# Fitting a minibinder to a Gnk2-homologous domain

The surface this binder covers is a stretch of beta strands bearing aromatic and aliphatic side chains, with polar loops and charged residues around it. It belongs to the Gnk2-homologous domain of cysteine-rich repeat secretory protein 1 from Arabidopsis thaliana.

The target sequence: DQGPFVTWTSYDTTLYQFYFINTVEYRMDRLIQEAYSSSSYFAEETYHVSYLGEVYDLNGLVQCTPDLNQYDCYRCLKSAYNETKDCCYGKRFALVYSSNCMLTYKATFL

The binder has 91 residues and meets this surface mainly through its first two helices and the loop between them.

The starting design: MEKTKKEHLIQFSKFKKGKFDVKALAAFLDIIISMLIEYVEYELPGAKDILKELKELEKEVEKNKKDLKKLFAYGEEIIKIIDKIIEEEKK

The two are predicted to dock like this:
């Protein structure tokens, strides 16, 4: 339920990292649920954040390859998200992918 | 940066073969461009022309994120820009 993951991340963080980390966790969990439950194994969103004067759009996207069954898609995406806790914790953007799935998020300041 | 180039080439090839959705391609390109922008800003602050190219390409990807033909062209441009970064690092 894991592959070797490739990870790419940012040098930068948001001003309120705890709030950002919790927001990412919440939004990415919803996208993972949406993706593995869909026929396309794909979900994306742009989520607007305005917190204590810091304003940004949080773009999230997840996808599994079509050859996976639902359970394997869920496992791959959850594993990719867990990888962000090691590579990319609190960073403004992250991309994590394997041969079977891709997970990314990015904060774009407004 | 040689590793980044290899990783880009491998993943970009998967998109060309239809392994992932075109919507994911735009996101993939946007992230690598963002990473390269930060790399140049932090590691090569004098490389203003390279930085300008990356920022222009970032805008083009956003503008054309549903145009598969253009997105593939942008993926090729990234390879050329990575080569420019590698050459700049030798100075």
């Amino acid at each position: 339920d894991q592959g070797p993951f490739v990870t790419w991340t940012s040098y930068d963080t948001t001003l309120y990292q705890f709030y950002f980390i919790n927001t990412v966790e919440y939004r990415m969990d919803r996208l993972i649920q949406e993706a593995y439950s869909s026929s396309s194994y794909f979900a994306e969103e742009t989520y607007h954040v305005s917190y204590l004067g810091e304003v940004y759009d949080l773009n999230g996207l997840v996808q599994c390859t079509p050859d996976l069954n639902q359970y394997d898609c869920y496992r791959c995406l959850k594993s990719a998200y867990n990888e962000t806790k090691d590579c990319c914790y609190g960073k403004r953007f992250a991309l994590v992918y394997s041969s079977n799935c891709m997970l990314t998020y990015k904060a774009t300041f407004l | 940066m040689e590793k980044t180039k290899k990783e880009h080439l491998i993943q970009f090839s998967k998109f060309k073969k239809g392994k992932f959705d075109v919507k994911a391609l735009a996101a993939f390109l946007d992230i690598i461009i963002s990473m390269l922008i930060e790399y140049v800003e932090y590691e090569l602050p004098g490389a203003k022309d390279i930085l300008k190219e990356l920022k222009e390409l970032e805008k083009e990807v956003e503008k054309n994120k549903k145009d598969l033909k253009k997105l593939f062209a942008y993926g090729e441009e990234i390879i050329k820009i990575i080569d420019k970064i590698i050459e700049e690092e030798k100075k």

Each round makes one or two substitutions in the binder and compares the variant with the reference, the best design so far. All structures and binding effects are computed rather than measured, so they may be mistaken.

## Q11->W/I31->H

Does Q11->W/I31->H make this a weaker binder? Yes, it is predicted to be far weaker. In helix 1, W11 leaves target Y97 for Q63, T65, C101 and M102. In helix 2, H31 gives up packing against target F93, L95 and K106 and hydrogen-bonds to N59 and T104. The whole binder shifts, and neither substitution can be blamed alone.

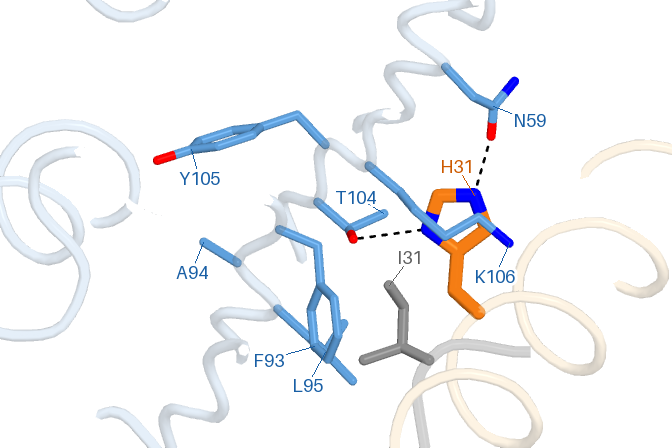
I31->H, with the old side chain gray, the new one orange, and target residues including N59, F93, L95 and T104 blue. Dashes in these pictures mark polar contacts in a single prediction; a bond that most other predictions lack is treated as absent in the text.

## Q11->H/E38->D

Is Q11->H/E38->D neutral as far as binding goes? No, it is predicted to be very detrimental. Binder H11 keeps target Y97 and adds V6 and S98. In helix 2, the shorter D38 retains the salt bridge to target R92 but loses the hydrogen bond to S10 and the packing against Y11. Reduced reach may matter, though the two effects are not separated.

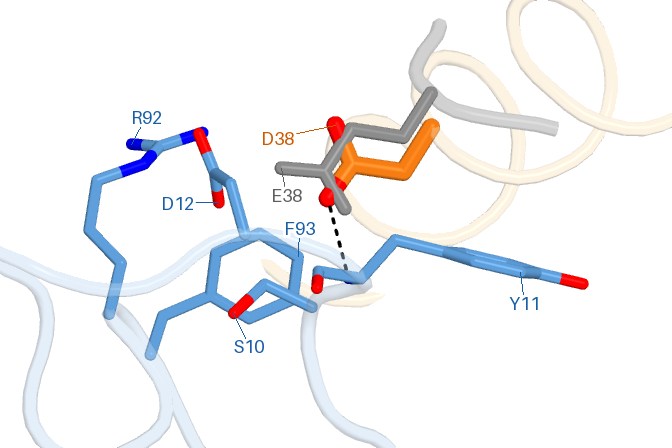
E38->D beside target S10, Y11, D12, R92 and F93.

## S34->G

After S34->G, does the binder attach better than before? No, it is expected to attach far less well. Binder S34 rests against target F93 and hydrogen-bonds to K106, whereas glycine holds no lasting contact, and the binder changes position. Glycine also tends to destabilize helices, so a looser helix 2 may add to the loss.

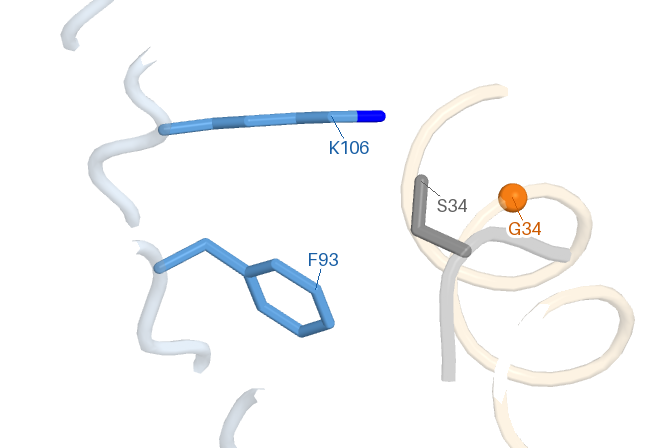
S34->G beside target F93 and K106.

## A24->L

Does A24->L weaken binding? Yes, predicted binding is weaker. Early in helix 2, alanine touches target M102, and leucine also reaches F42, L61 and Q63. These added contacts do not explain the decline, though leucine's branched end may fit awkwardly here.

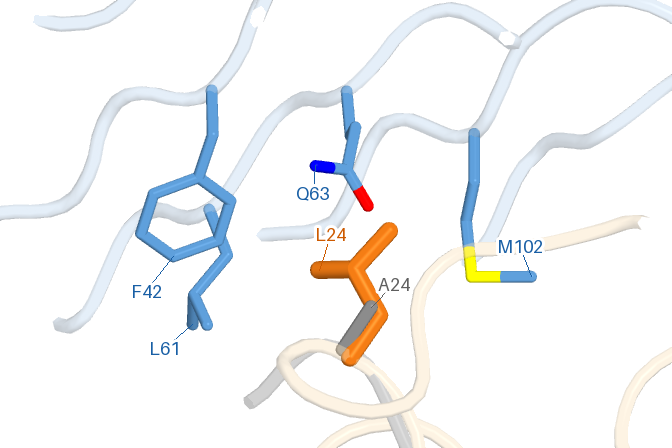
A24->L among target F42, L61, Q63 and M102.

## A24->Y/I31->L

Is A24->Y/I31->L a neutral change? No, the computed loss is large. Binder Y24 meets target F42 instead of M102, while binder L31 leaves target F93 and L95 and lies against T104 and K106. Binder F28 and S34 lose packing too, suggesting that the pair unseats helix 2 from the strands.

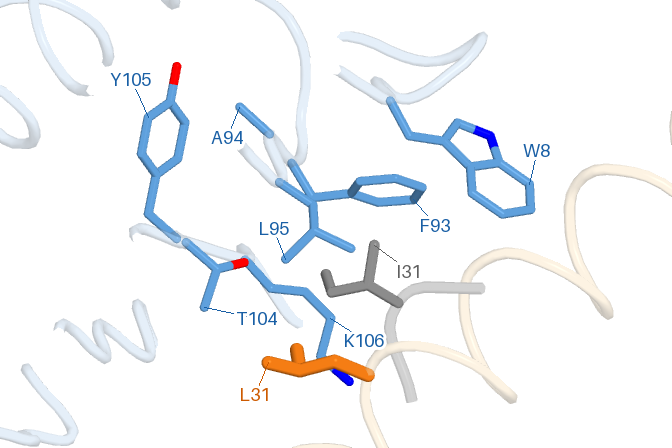
I31->L near target F93, L95, T104 and K106.

## E43->V

Does the binder attach better with E43->V? No, it is modelled to attach about as before. Binder E43, late in helix 2, hydrogen-bonds to target Y11, which valine only grazes. That bond appears dispensable, perhaps because water can satisfy the tyrosine equally well.

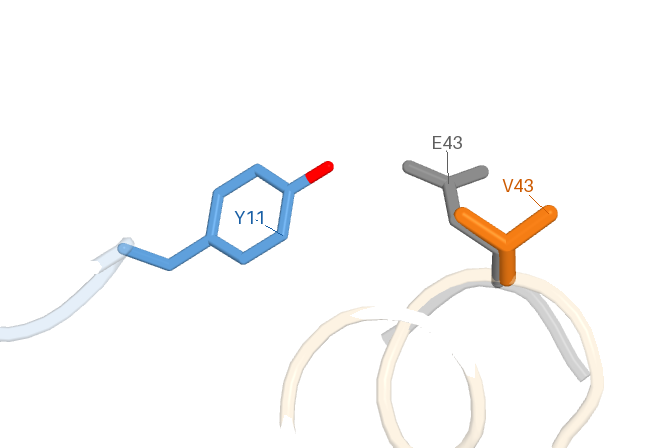
E43->V beside target Y11.

## A24->T/I32->F

Does A24->T/I32->F make the binder weaker? No, predicted binding is essentially unchanged. Binder T24 keeps target M102, adds L61 and Q63, and hydrogen-bonds to Q63. In helix 2, F32 lies against target W8 as isoleucine does. The extra contacts bring no net benefit.

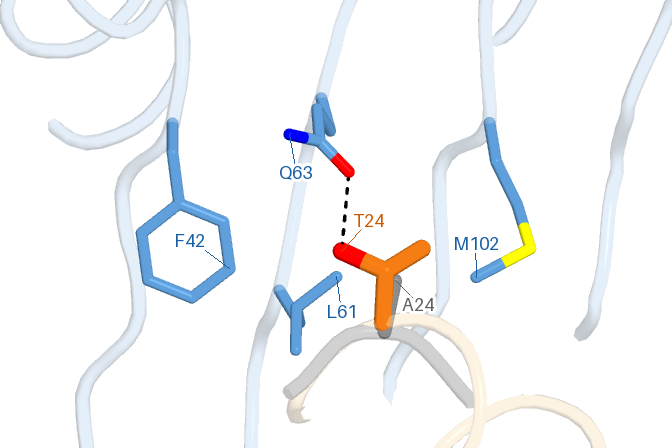
A24->T among target F42, L61, Q63 and M102.

## K14->T/D21->T

Is K14->T/D21->T neutral for binding? No, it is predicted to be detrimental. In helix 1, T14 loses lysine's light touch on target S98 and S99. In the binder's loop, T21 keeps the backbone hydrogen bond to target Q63 and adds packing and another bond there. Helix 1 contacts also rearrange, with binder Q11 leaving target Y97, but either substitution could be responsible.

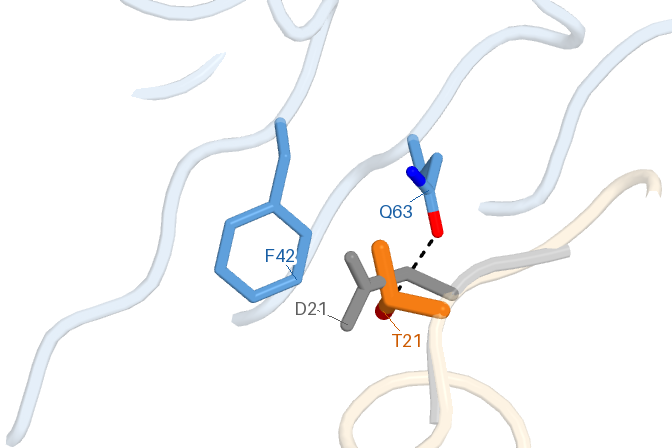
D21->T beside target F42 and Q63.

## M35->Y

Can you say whether the binder attaches better after M35->Y? Yes, it is predicted to attach better. Both side chains sit in helix 2 against target W8 and F93, and binder E38 loses its salt bridge to target R92, so the contacts offer no clear explanation. A side chain less flexible than methionine may settle more readily against these rings. This variant becomes the reference.

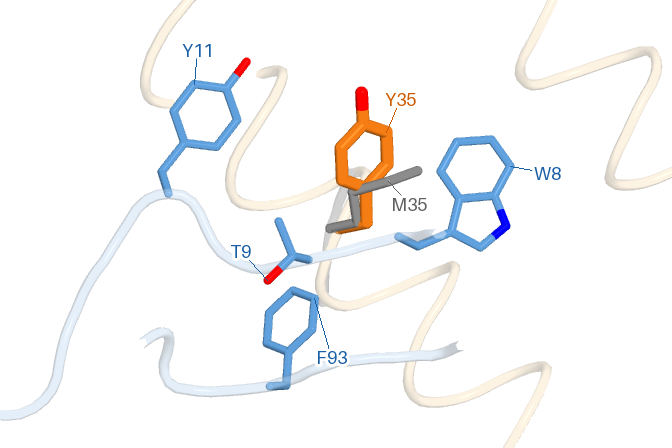
M35->Y near target W8, T9, Y11 and F93.

## D21->N/Y35->L

Does D21->N/Y35->L weaken binding? No, computed binding stays about level. Binder N21 preserves the contact with target F42 and the backbone bond to Q63, and binder L35 still meets target W8 and F93. Position 35 therefore seems not to require an aromatic ring. The reference keeps Y35.

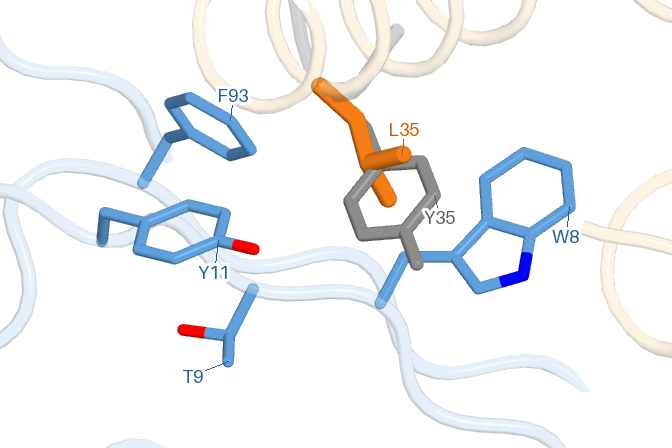
Y35->L near target W8, T9, Y11 and F93.

## I31->Y/I32->V

Is I31->Y/I32->V a neutral change? No, it is expected to harm binding. Binder Y31 keeps isoleucine's partners, spreads onto target A94, T104 and Y105, and bonds to the K106 backbone. The smaller binder V32 retains target W8 but loses L95. Crowding at 31 or thinner packing at 32 could each account for the result.

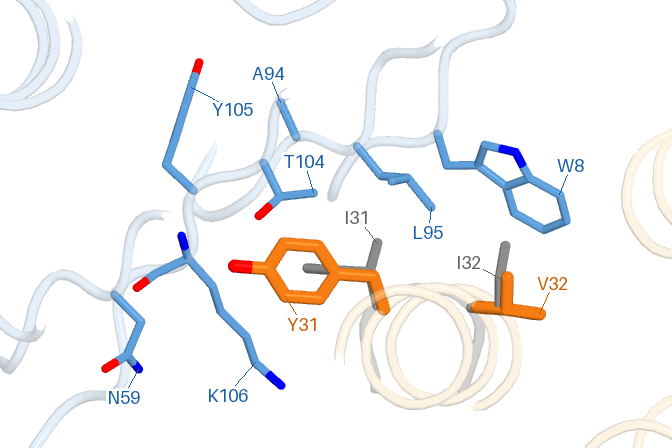
I31->Y/I32->V near target W8, L95, T104 and K106.

## D21->N

With D21->N alone, does the binder attach better? No, the prediction is about as before. Asparagine resembles aspartate in shape and keeps both the packing against target F42 and the backbone bond to Q63. The negative charge at this loop position appears to contribute little.

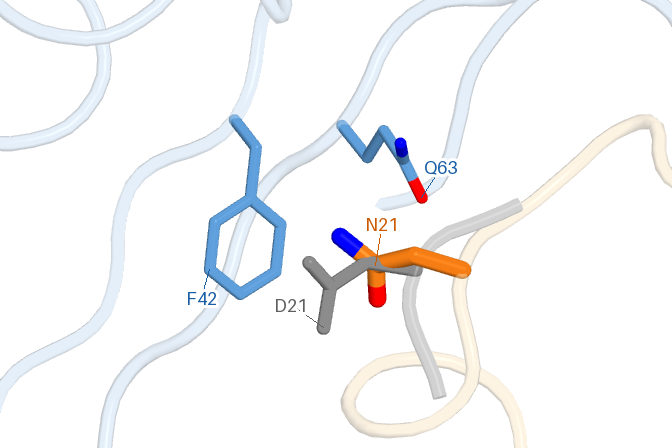
D21->N beside target F42 and Q63.

## F28->M/S34->W

Does F28->M/S34->W make this a weaker binder? No, modelled binding is much the same. In helix 2, M28 covers target L95, Y97 and M102 just as phenylalanine does. Binder W34 loses serine's hydrogen bond but lies against target R92, F93 and K106, so broader packing may compensate.

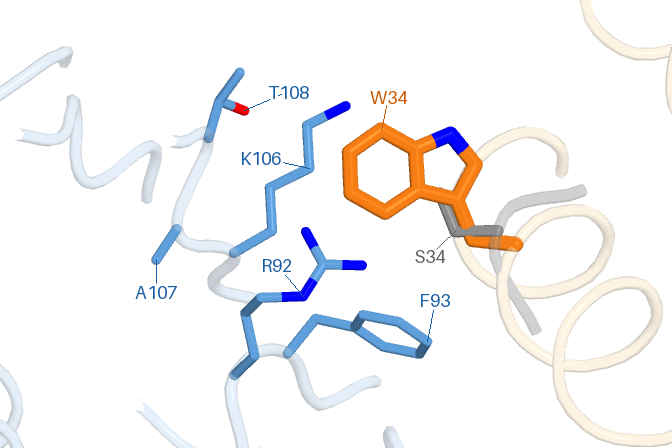
S34->W near target R92, F93 and K106.

## Y39->I/E58->Y

Is Y39->I/E58->Y neutral as far as binding goes? No, the predicted effect is detrimental. In helix 2, I39 makes firmer contact with target Y11. In helix 3, Y58 replaces a salt bridge to target K106 with a hydrogen bond. Losing the charge pair is a plausible cost, but it is not tested alone.

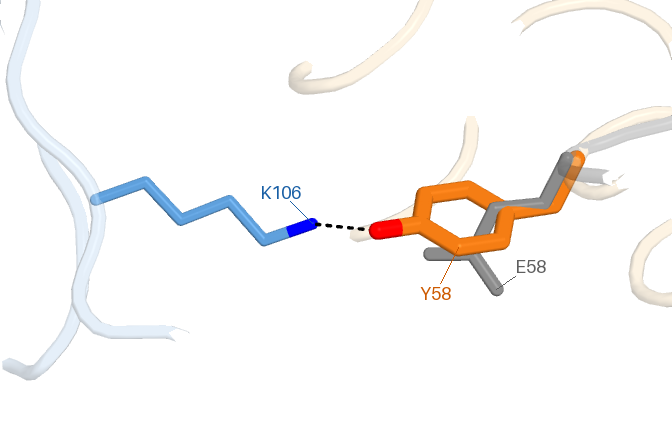
E58->Y beside target K106.

## D21->N/A24->M

After D21->N/A24->M, does the binder attach better than before? Yes, it is computed to attach better. Binder N21 keeps aspartate's contacts, while M24 nestles against target F42, L61, V62, Q63 and M102, a patch that alanine only brushes in the reference. Since D21->N alone is neutral, methionine is the likely source of the gain. Its unbranched chain may bend into a space that suits leucine poorly. Both substitutions carry forward.

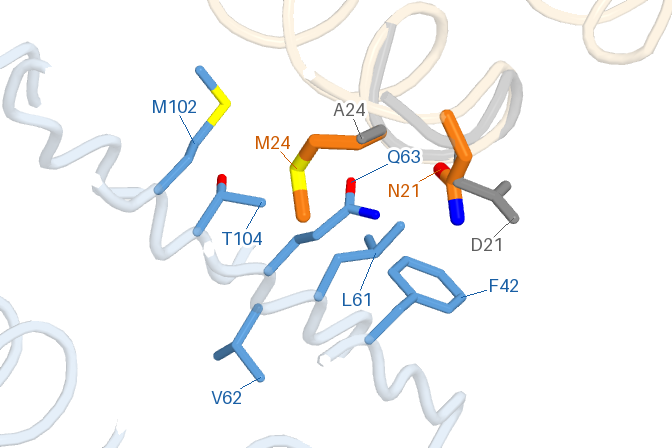
D21->N/A24->M among target F42, L61, V62, Q63 and M102.

## Q11->I/Y39->F

Does Q11->I/Y39->F make the binder weaker? No, it is predicted to be stronger. Binder Q11 touches target Y97 and M102, whereas I11 meets target V6, W8 and Y97, largely nonpolar partners suited to isoleucine. Binder F39, like tyrosine, only skims target Y11. The contacts point toward position 11, but the gain belongs to the pair, and both enter the reference.

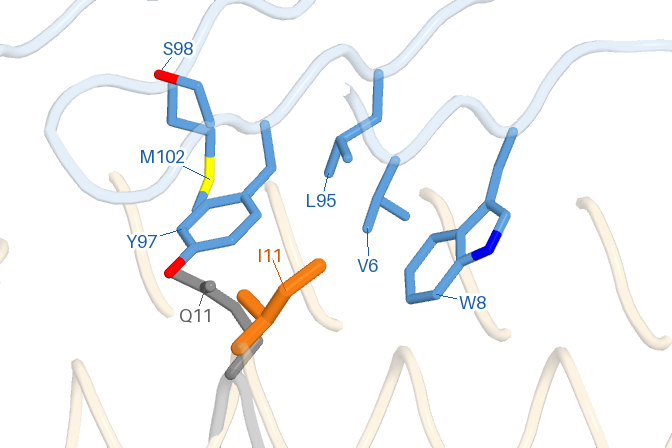
Q11->I near target V6, W8, Y97 and M102.

## E7->N/E58->Q

Is E7->N/E58->Q a neutral change? Yes, it is predicted to be neutral. In helix 1, N7 stays against target V6 and W8 but loses the hydrogen bond to W8. Binder E58 is already only marginally in contact with target K106 in this reference, so glutamine probably has little to lose.

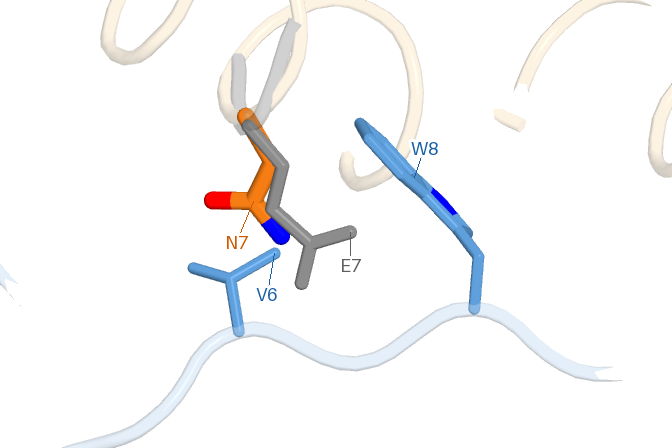
E7->N beside target V6 and W8.

## I31->H

Would you say the binder attaches better after I31->H? No, it is expected to attach about as before. Histidine gives up target W8 and K106, keeps F93 and L95, adds T104, and bonds to the backbones of A94 and Y105. Those bonds may offset the cost of burying a polar ring. The first round's loss may thus reflect Q11->W or the different reference.

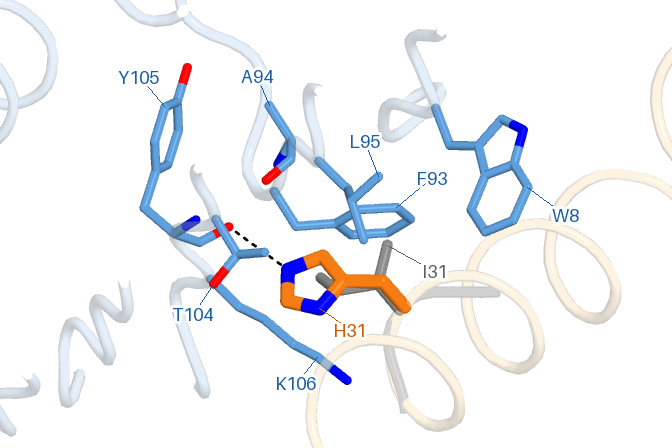
I31->H near target F93, A94, L95, T104 and Y105.

## M24->A/I32->F

Does M24->A/I32->F weaken binding? Yes, predicted binding is far weaker. Alanine scarcely reaches the patch around target L61 and M102 that methionine fills, while binder F32 keeps target W8. Helix 1 contacts change as well. The earlier rounds make the loss of M24 the likelier cause, although I32->F may contribute.

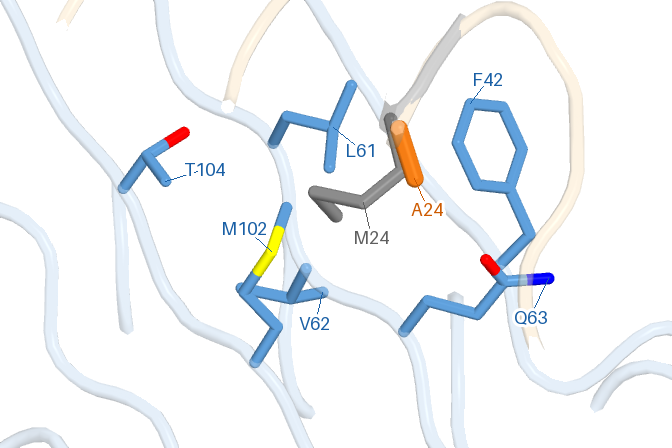
M24->A among target F42, L61, V62, Q63 and M102.

## The resulting design and its interface

The best design carries Q11->I/D21->N/A24->M/M35->Y/Y39->F. It is predicted to bind far better than the start, and its interface is modelled with confidence.

Its sequence: MEKTKKEHLIIFSKFKKGKFNVKMLAAFLDIIISYLIEFVEYELPGAKDILKELKELEKEVEKNKKDLKKLFAYGEEIIKIIDKIIEEEKK

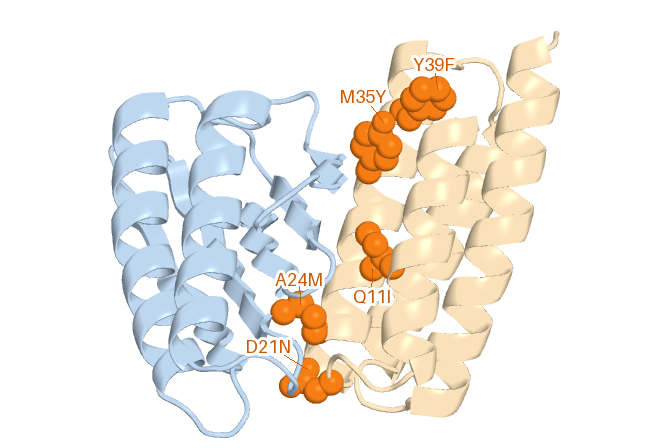
The final complex, with the target pale blue, the binder pale orange, and side chains that differ from the start as orange spheres.

The predictions favor a well-fitted hydrophobic face across the target's strands. At binder position 24 they prefer long, flexible methionine against target F42, L61, V62, Q63 and M102. At 35, beside target F93, tyrosine outperforms methionine, and leucine serves about as well as tyrosine. Binder I11, favored together with F39, covers target V6, W8 and Y97. Binder F28, I31 and I32 gather around target W8, while F20, never varied, lies against target Y97 and M102.

Polar contacts border this face: binder position 21 makes a backbone bond to target Q63, binder K23 and D30 pair with target E44 and K106, and binder E38 reaches target S10 and Y11. The charges at binder positions 7, 21 and 43 appear optional.

The predictions argue against glycine at binder position 34 and against leucine or alanine at 24. With less certainty, because each is tested only in a pair, they also disfavor tryptophan or histidine at 11, tyrosine at 24, 31 or 58, leucine at 31 and aspartate at 38. On this surface they reward a side chain whose shape fits, and touching more of the target is not enough.